# A minibinder at the surface of ribosomal protein uL1

The starting design was a helical minibinder of 79 residues, set against large ribosomal subunit protein uL1 from Thermosynechococcus vestitus. All structures were computed, and the effect of each substitution was inferred from a score for the predicted interface rather than measured.

Target sequence: MRKLSRRLRELYAKVEDRPYAPLEALQLLKETATAKFPESAEAHIRLGIDPKYTDQQLRTTVALPKGTGQTIRVAVIARGEKVTEASAAGADVVGSEELIDEIQKGRMDFDLLIATPDMMPQVAKVGRILGPRGLMPSPKAGTVTFDLPQAIQEFKAGKVEFRADRSGIVHVLFGKASFSAEDLLVNLKALQESIDRNRPSGAKGRYWRSVYVAATMGPSIQVDINALRELKLAEAA

Starting design: PEEDDLEYYAIFFAYMDAEDQFLFLLLMRNEKDYERFLKGMKEYAKEEGESFEDMLREIAKYAKTEEDREKFERFLAIA

This is the structural model for those sequences.
């Protein structure tokens, strides 16, 4: 594959420069997901916030009703009997200070890190490694908790954490391109509702600026914001 | 050795907002960990030129129930 070739031009030619109805956009996302590997379905949502200010930051979670389609690796940092509890609940990697040492030495073979509160001062020792990768546990995201079985089960079932970046843009994988357009719509609506529920207190003016969806290697497809927000998830019957 | 820990607390606080800090305090059960966290907060405030009292005031805003306020006050009494 190469630069802006005929193939890439043909993909972009399928997408008009206009907002699409949500289901229409997702059908087109699937049509433009032509890579040989399993592509993810991604959302890129620009919000009317300035995250430089503390009261305009957005970092929260959403449970995707149809799951993410990804098998995630969950690492847990805990002590004593909590280590056994985490292993029994399905954590992929479990440890205490020794796991923290491994992370410091470069171990990164996990997608999510959960820690018990009593371990967090020790986890802070690797915060310079975890922070830039978005792996630092937090209580609000549900990744700092004593209730390890519940947290592990939720995240493996499709709970995802997301945040607005410095430009106020949310980037979230909300499924696989192989999902049905209807399943992707269920997940996208859940994401939209979470963002509305978690509107920062300091947000001013228009909150929703744009919504784009894309397959990993596909073109960006603009979603009609009002159509998405007003959509009811009632059965089509 | 102990001063290196202060650097880690600065990173810790950089990734937690006041609501996360409040929720974290509610999860702490060990008096020794309370003391270490409070010491880290005080040193962070000193290093950043912020008032420790102002940091606590911002965190206290998230104590919405009487139960939460009582727990927060008991935590402060350890400091």
């Amino acid at each position: 594959m190469r630069k802006l070739s005929r193939r890439l031009r043909e993909l972009y030619a399928k997408v008009e420069d206009r907002p699409y109805a949500p289901l229409e956009a997702l059908q087109l996302l699937k049509e433009t997901a032509t890579a040989k590997f399993p592509e993810s379905a991604e959302a890129h949502i620009r919000l009317g916030i300035d995250p430089k200010y503390t009261d305009q930051q957005l970092r929260t979670t959403v449970a995707l009703p149809k799951g993410t389609g990804q098998t995630i690796r969950v690492a847990v940092i805990a002590r004593g009997e909590k280590v056994t509890e985490a292993s029994a609940a399905g954590a992929d990697v479990v440890g205490s200070e020794e796991l923290i040492d491994e992370i410091q030495k470069g171990r990164m073979d996990f997608d999510l890190l959960i820690a018990t509160p009593d371990m967090m001062p020790q986890v802070a020792k690797v915060g310079r490694i975890l922070g830039p990768r978005g792996l630092m546990p937090s209580p609000k995201a549900g990744t700092v908790t004593f209730d390890l079985p519940q947290a592990i089960q939720e995240f493996k079932a499709g709970k995802v954490e997301f945040r607005a970046d410095r430009s106020g843009i949310v980037h979230v994988l909300f499924g696989k391109a192989s999902f049905s357009a209807e399943d992707l719509l269920v997940n996208l609506k859940a994401l939209q509702e979470s963002i509305d529920r978690n509107r920062p207190s300091g947000a001013k003016g228009r909150y929703w600026r744009s919504v784009y969806v894309a397959a990993t290697m596909g073109p960006s497809i603009q979603v009609d914001i009002n159509a998405l927000r007003e959509l009811k998830l009632a059965e089509a019957a | 050795p102990e001063e290196d820990d202060l650097e880690y607390y600065a990173i810790f606080f950089a990734y937690m907002d006041a609501e996360d800090q409040f929720l974290f305090l509610l999860l702490m059960r060990n008096e020794k960990d309370y003391e270490r966290f409070l010491k880290g907060m005080k040193e962070y405030a000193k290093e950043e030129g912020e008032s420790f009292e102002d940091m606590l005031r911002e965190i206290a805003k998230y104590a919405k129930t009487e139960e939460d306020r009582e727990k927060f006050e008991r935590f402060l009494a350890i400091a």

The binder's first helix lay along the target's Met120 to Arg128, presenting Tyr8, Tyr9, Ile11 and Phe12, with Tyr15 reaching target Met136. The binder's Asp17, Glu19 and Asp20 gathered around target Lys140. Farther along its second helix, Leu23, Phe24 and Leu27 covered a patch formed by the target's Pro117, Met120, Pro139 and Val144, and Arg29, in the following loop, rested on target Phe146.

Each variant was made from, and compared with, the best design up to that point, called the baseline.

## The second and third helices

F24R was far inferior by the score. The binder's Phe24 had lain against target Pro117, Met120, Pro139 and Val144, whereas with arginine no reliable binding pose emerged. These nonpolar side chains probably offered nothing to offset the cost of burying a charge.

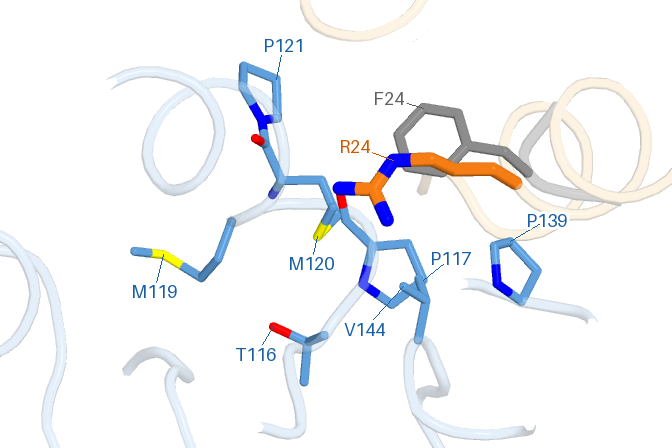
F24R laid onto the earlier pose near target Pro117, Met120, Pro139 and Val144, with the old side chain gray, the new one orange and target residues blue. The close-ups each come from a single predicted structure, whose polar contacts are dashed; the discussion ignores those that don't recur across predictions.

R36M, in the binder's third helix, left the score essentially unchanged and was not kept. Neither arginine nor methionine touched the target consistently, which plausibly explained the indifference.

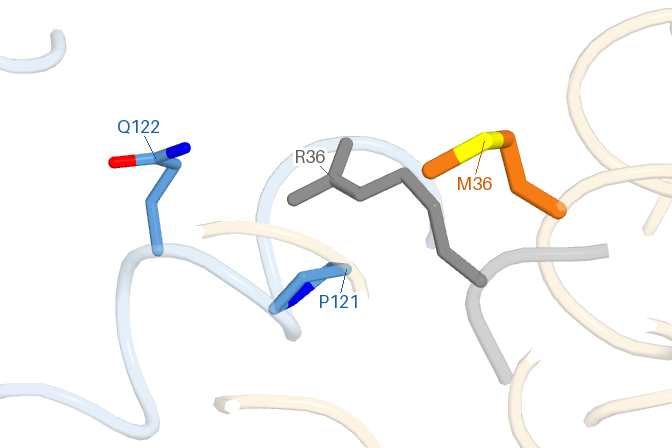
R36M with target Pro121 and Gln122.

## The first helix

Y8G proved superior by the score and became the baseline. The binder's Tyr8 had rested on target Ala124 and Lys125; glycine only grazed these and Pro121. Binder Tyr15 gained a hydrogen bond to the backbone of target Arg128 while losing contact with Gly131, and binder Ile11 came away from Arg128. Removing the bulky ring may have let the helix settle into a more favorable position.

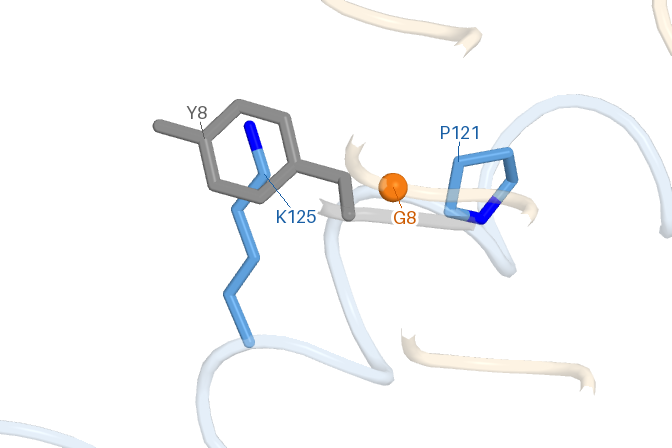
Y8G near target Pro121 and Lys125, with the old binder laid onto the new pose.

By the score, Y9P was inferior. The binder's Tyr9 had leaned on target Pro121, a contact that proline did not maintain. Binder Ile11 shifted from target Ala124 back to Arg128, and Tyr15 traded its new hydrogen bond for its former contact with Gly131. Proline cannot donate a backbone hydrogen bond, so it may also have disturbed the helix.

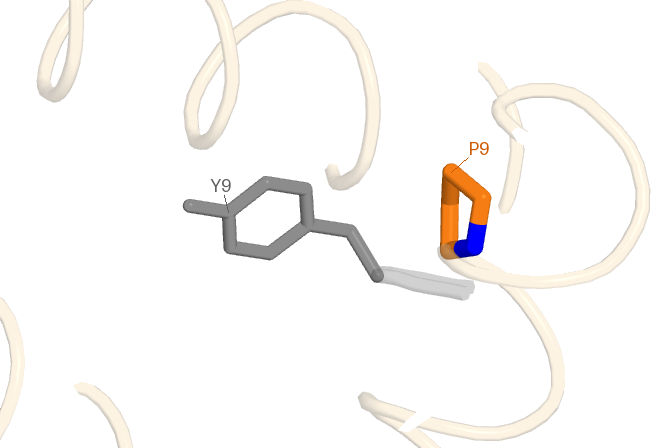
Y9P, with the old binder laid onto the new pose and no target residue close enough to draw.

## Around the target's Lys140

With D20V, the variant was far inferior by the score. Asp20, in the binder's second helix, had fitted against target Pro139 and Lys140 and hydrogen-bonded to the lysine's backbone. Valine's side chain cannot make such a bond, a likely reason that the complex could no longer be placed with confidence.

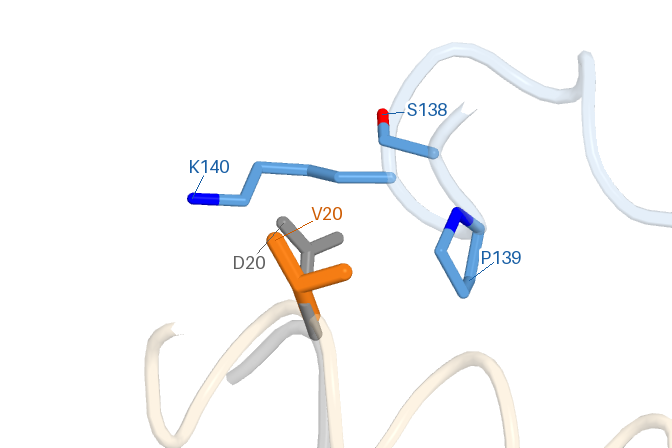
D20V laid onto the earlier pose near target Ser138, Pro139 and Lys140.

The pair E2D and L27R also ranked far below the baseline, and gave no dependable pose. The binder's Glu2 had made no lasting contact, while Leu27 had covered target Pro117 and Val144. A charge on that nonpolar surface was the more plausible cause, although neither substitution was tested alone.

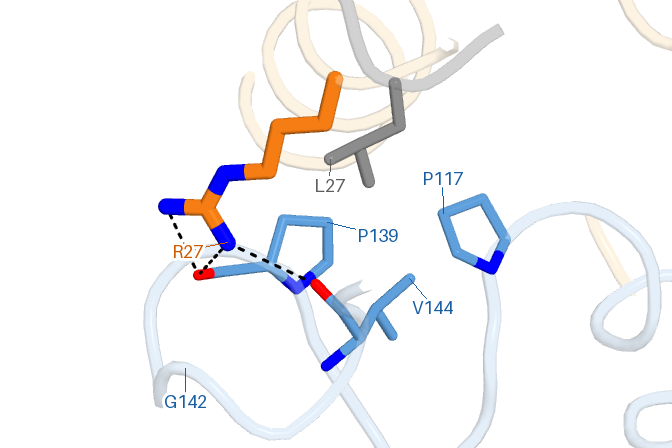
L27R with target Pro117, Pro139, Gly142 and Val144.

E19D was inferior by the score. The binder's Glu19 had both lain against target Lys140 and formed a salt bridge with it. Aspartate, one methylene shorter, kept the salt bridge but lost the packing, suggesting that length mattered as well as charge.

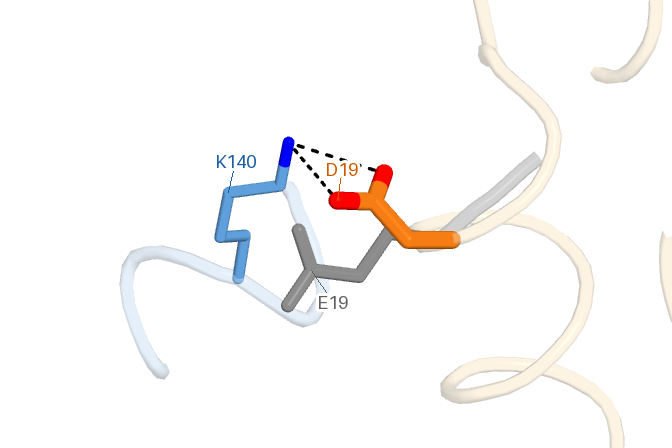
E19D with target Lys140.

D20T gave a far inferior score and no convincing pose. Threonine has a hydroxyl, yet it evidently could not replace the binder's aspartate against target Pro139 and the Lys140 backbone. Like valine, it is uncharged and branched near the main chain, and either property could have been responsible.

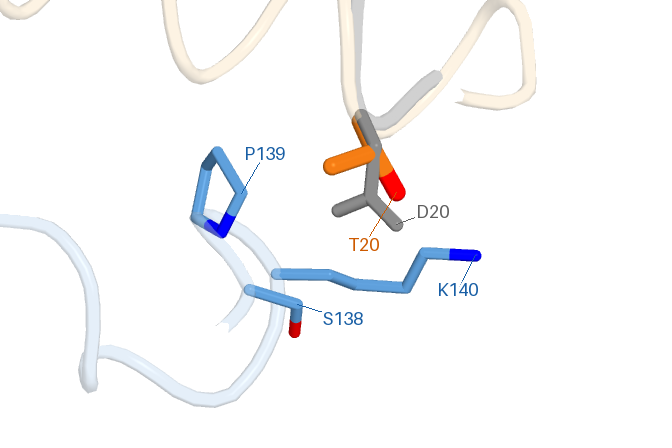
D20T laid onto the earlier pose near target Ser138, Pro139 and Lys140.

Together, E19R and L23G were far inferior by the score, leaving the pose unresolved. The first put a positive charge where the binder had paired with target Lys140; the second removed the leucine that had covered Pro139 and Lys140. Repulsion and lost packing were both credible causes and could not be separated.

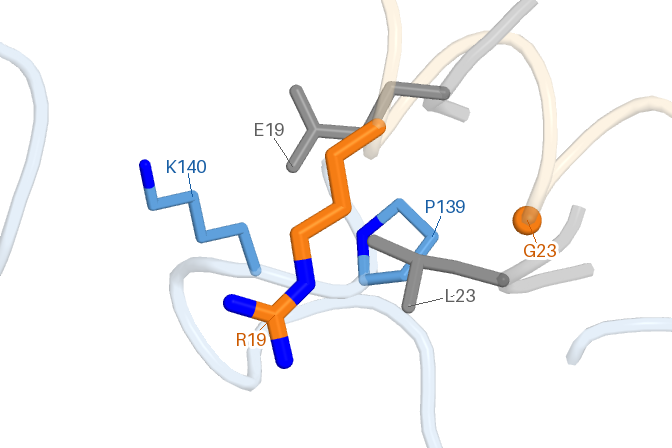
E19R and L23G with target Pro139 and Lys140.

## The nonpolar surface and its edges

The score rated F12K far inferior. In the baseline, Phe12 of the binder's first helix sat among target Met120, Ala124 and Met136; with lysine, no trustworthy pose was found. As at position 24, a charged chain seemed a poor substitute for an aromatic ring in nonpolar surroundings.

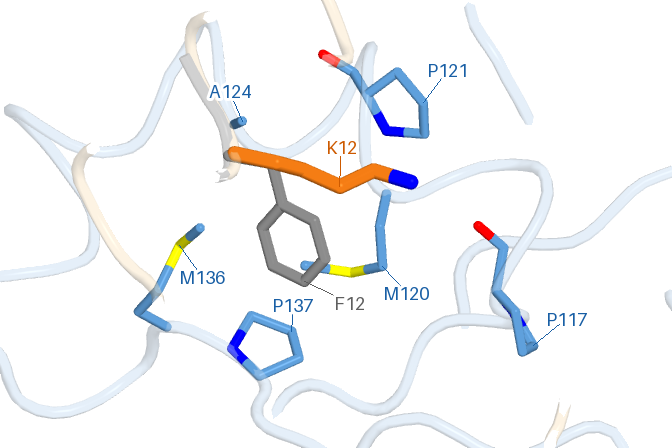
F12K laid onto the earlier pose near target Met120, Pro121, Ala124 and Met136.

L23F was about level with the baseline and was not adopted. Phenylalanine covered target Pro139 and Lys140 as leucine had, but binder Asp17 lost its salt bridge to Lys140 and Asp20 its packing there. The larger ring appeared to be accommodated without net benefit.

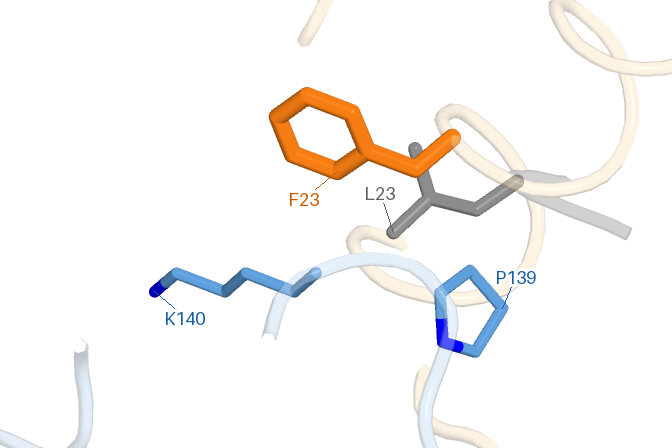
L23F with target Pro139 and Lys140.

F24Y combined with R29Q was superior by the score, and both entered the baseline. The binder's Tyr24 retained all the phenylalanine's contacts and added a hydrogen bond to the backbone of target Pro117, while Gln29 lay on target Phe146 as arginine had. Unlike arginine at position 24, tyrosine supplied a polar group without giving up the ring. The new bond was a plausible source of the gain, but the credit could not be divided between the substitutions.

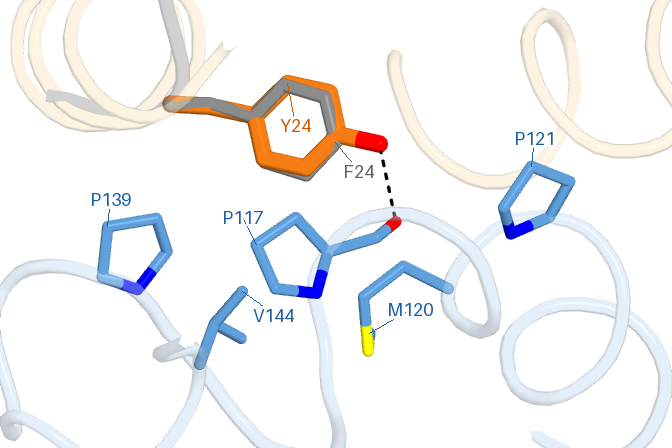
F24Y with target Pro117, Met120, Pro139 and Val144.

E19Y produced a variant far inferior by the score. Tyrosine still lay against target Lys140 but could not form the salt bridge, and binder Tyr15 lost its hydrogen bonds to the backbone of target Gly127 and Arg128. Read alongside E19D, this suggested that position 19 needed both charge and packing, which of the residues tried only glutamate provided.

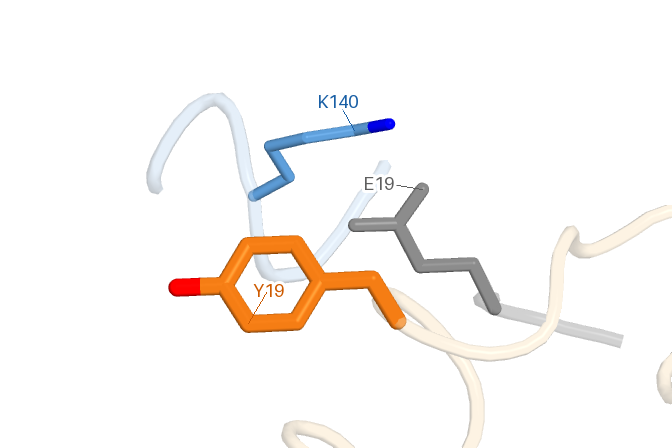
E19Y with target Lys140.

Q29G was inferior by the score. Glycine left the binder's loop without a steady contact with target Phe146. Binder Leu27 gained a contact with target Pro139, but Tyr15 lost its hydrogen bond to the Gly127 backbone. A side chain able to reach Phe146 apparently helped secure this edge of the interface.

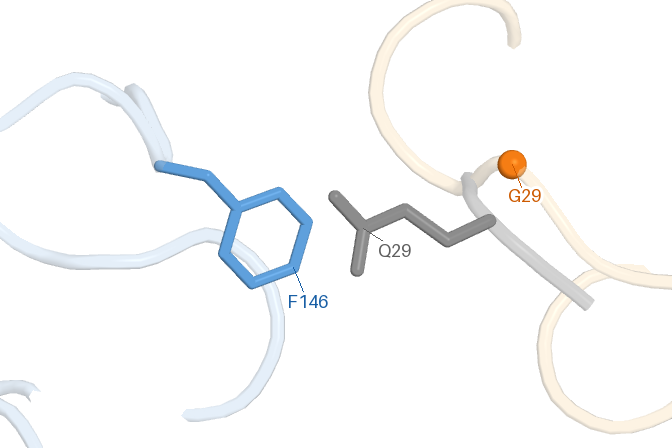
Q29G with target Phe146.

## Along the first helix

A14G was superior by the score and was carried into the baseline. Neither alanine nor glycine at this binder position touched the target steadily, and the only change noted was the loss of a hydrogen bond between binder Asp5 and target Gln122. The contacts did not explain the gain.

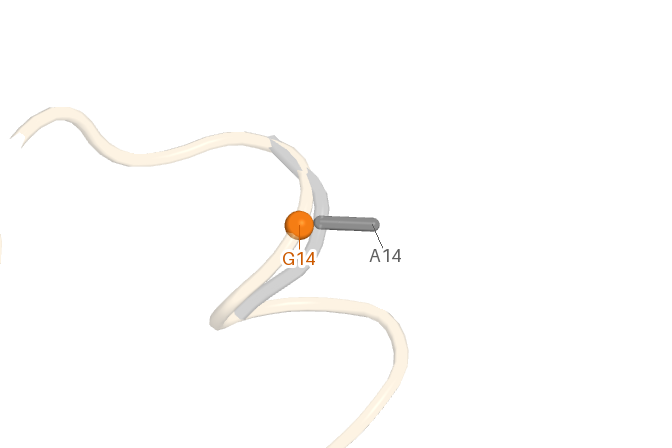
A14G, with no target residue close enough to draw.

The variant carrying D4Y and Y9I was far inferior by the score. The binder's Asp4 had only brushed target Lys125, whereas tyrosine there lay on Asp118 and Pro121. Ile9 kept the contact with Pro121, but binder Phe12 lost target Met136. The new packing may have drawn the helix out of position, though neither substitution could be singled out.

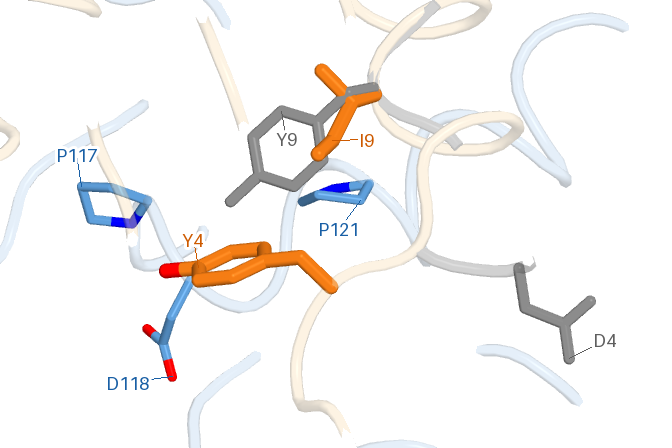
D4Y and Y9I near target Pro117, Asp118 and Pro121, with the old binder laid onto the new pose.

G8N scored as far inferior. Asparagine pressed against target Pro121 and Lys125, which glycine had scarcely touched, and binder Phe12 lost contact with target Ala124. Since glycine had also surpassed tyrosine, a side chain here probably hindered the close approach of the helix.

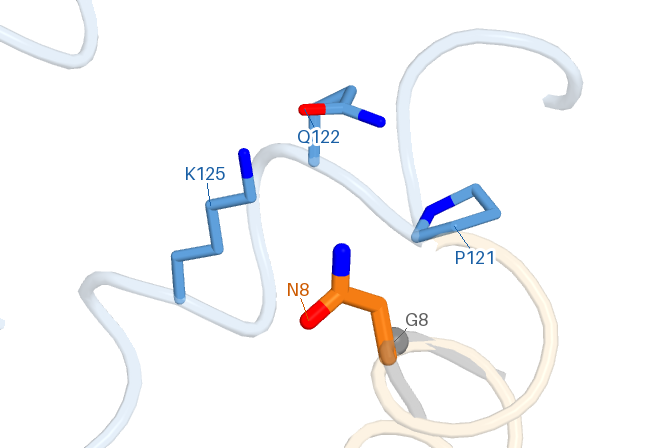
G8N near target Pro121, Gln122 and Lys125, with the old binder laid onto the new pose.

## The whole interface

The best design carried Y8G, A14G, F24Y and R29Q. It was far superior to the starting design by the score, and its interface was predicted with confidence.

Final design: PEEDDLEGYAIFFGYMDAEDQFLYLLLMQNEKDYERFLKGMKEYAKEEGESFEDMLREIAKYAKTEEDREKFERFLAIA

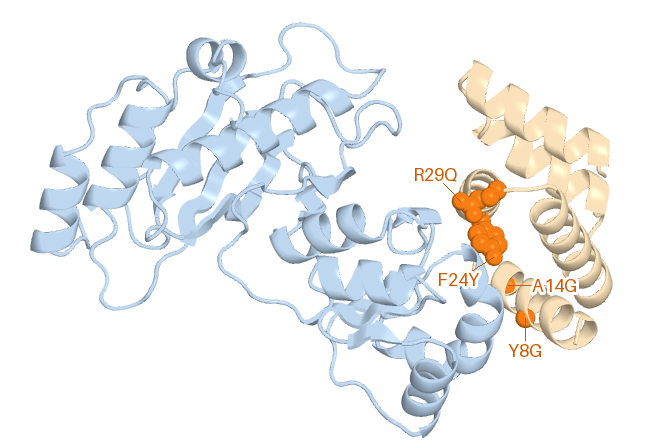
The final complex, with the target pale blue, the binder pale orange and side chains that differ from the start shown as orange spheres.

The predictions favored uncharged binder side chains over the target's nonpolar surface: Phe12 against Met120, Ala124 and Met136, an aromatic ring at position 24 against Pro117, Pro139 and Val144, and Leu27 beside it. Tyr24, adopted together with Gln29, also bonded to the target's backbone. Position 23 accepted leucine or phenylalanine, and position 29 did better with a side chain reaching target Phe146. Around target Lys140, the predictions favored specific acids, Glu19 for charge and reach and Asp20 for its backbone hydrogen bond.

On the binder's first helix, they favored glycine at position 8, with Tyr9 on target Pro121 and Tyr15 bonded to the backbone of Gly127 and Arg128, and also glycine at 14 for no evident reason. They argued against positive charges on the nonpolar surface, shortening or neutralizing the acid at 19, neutral branched residues at 20, proline at 9 and added bulk at 8.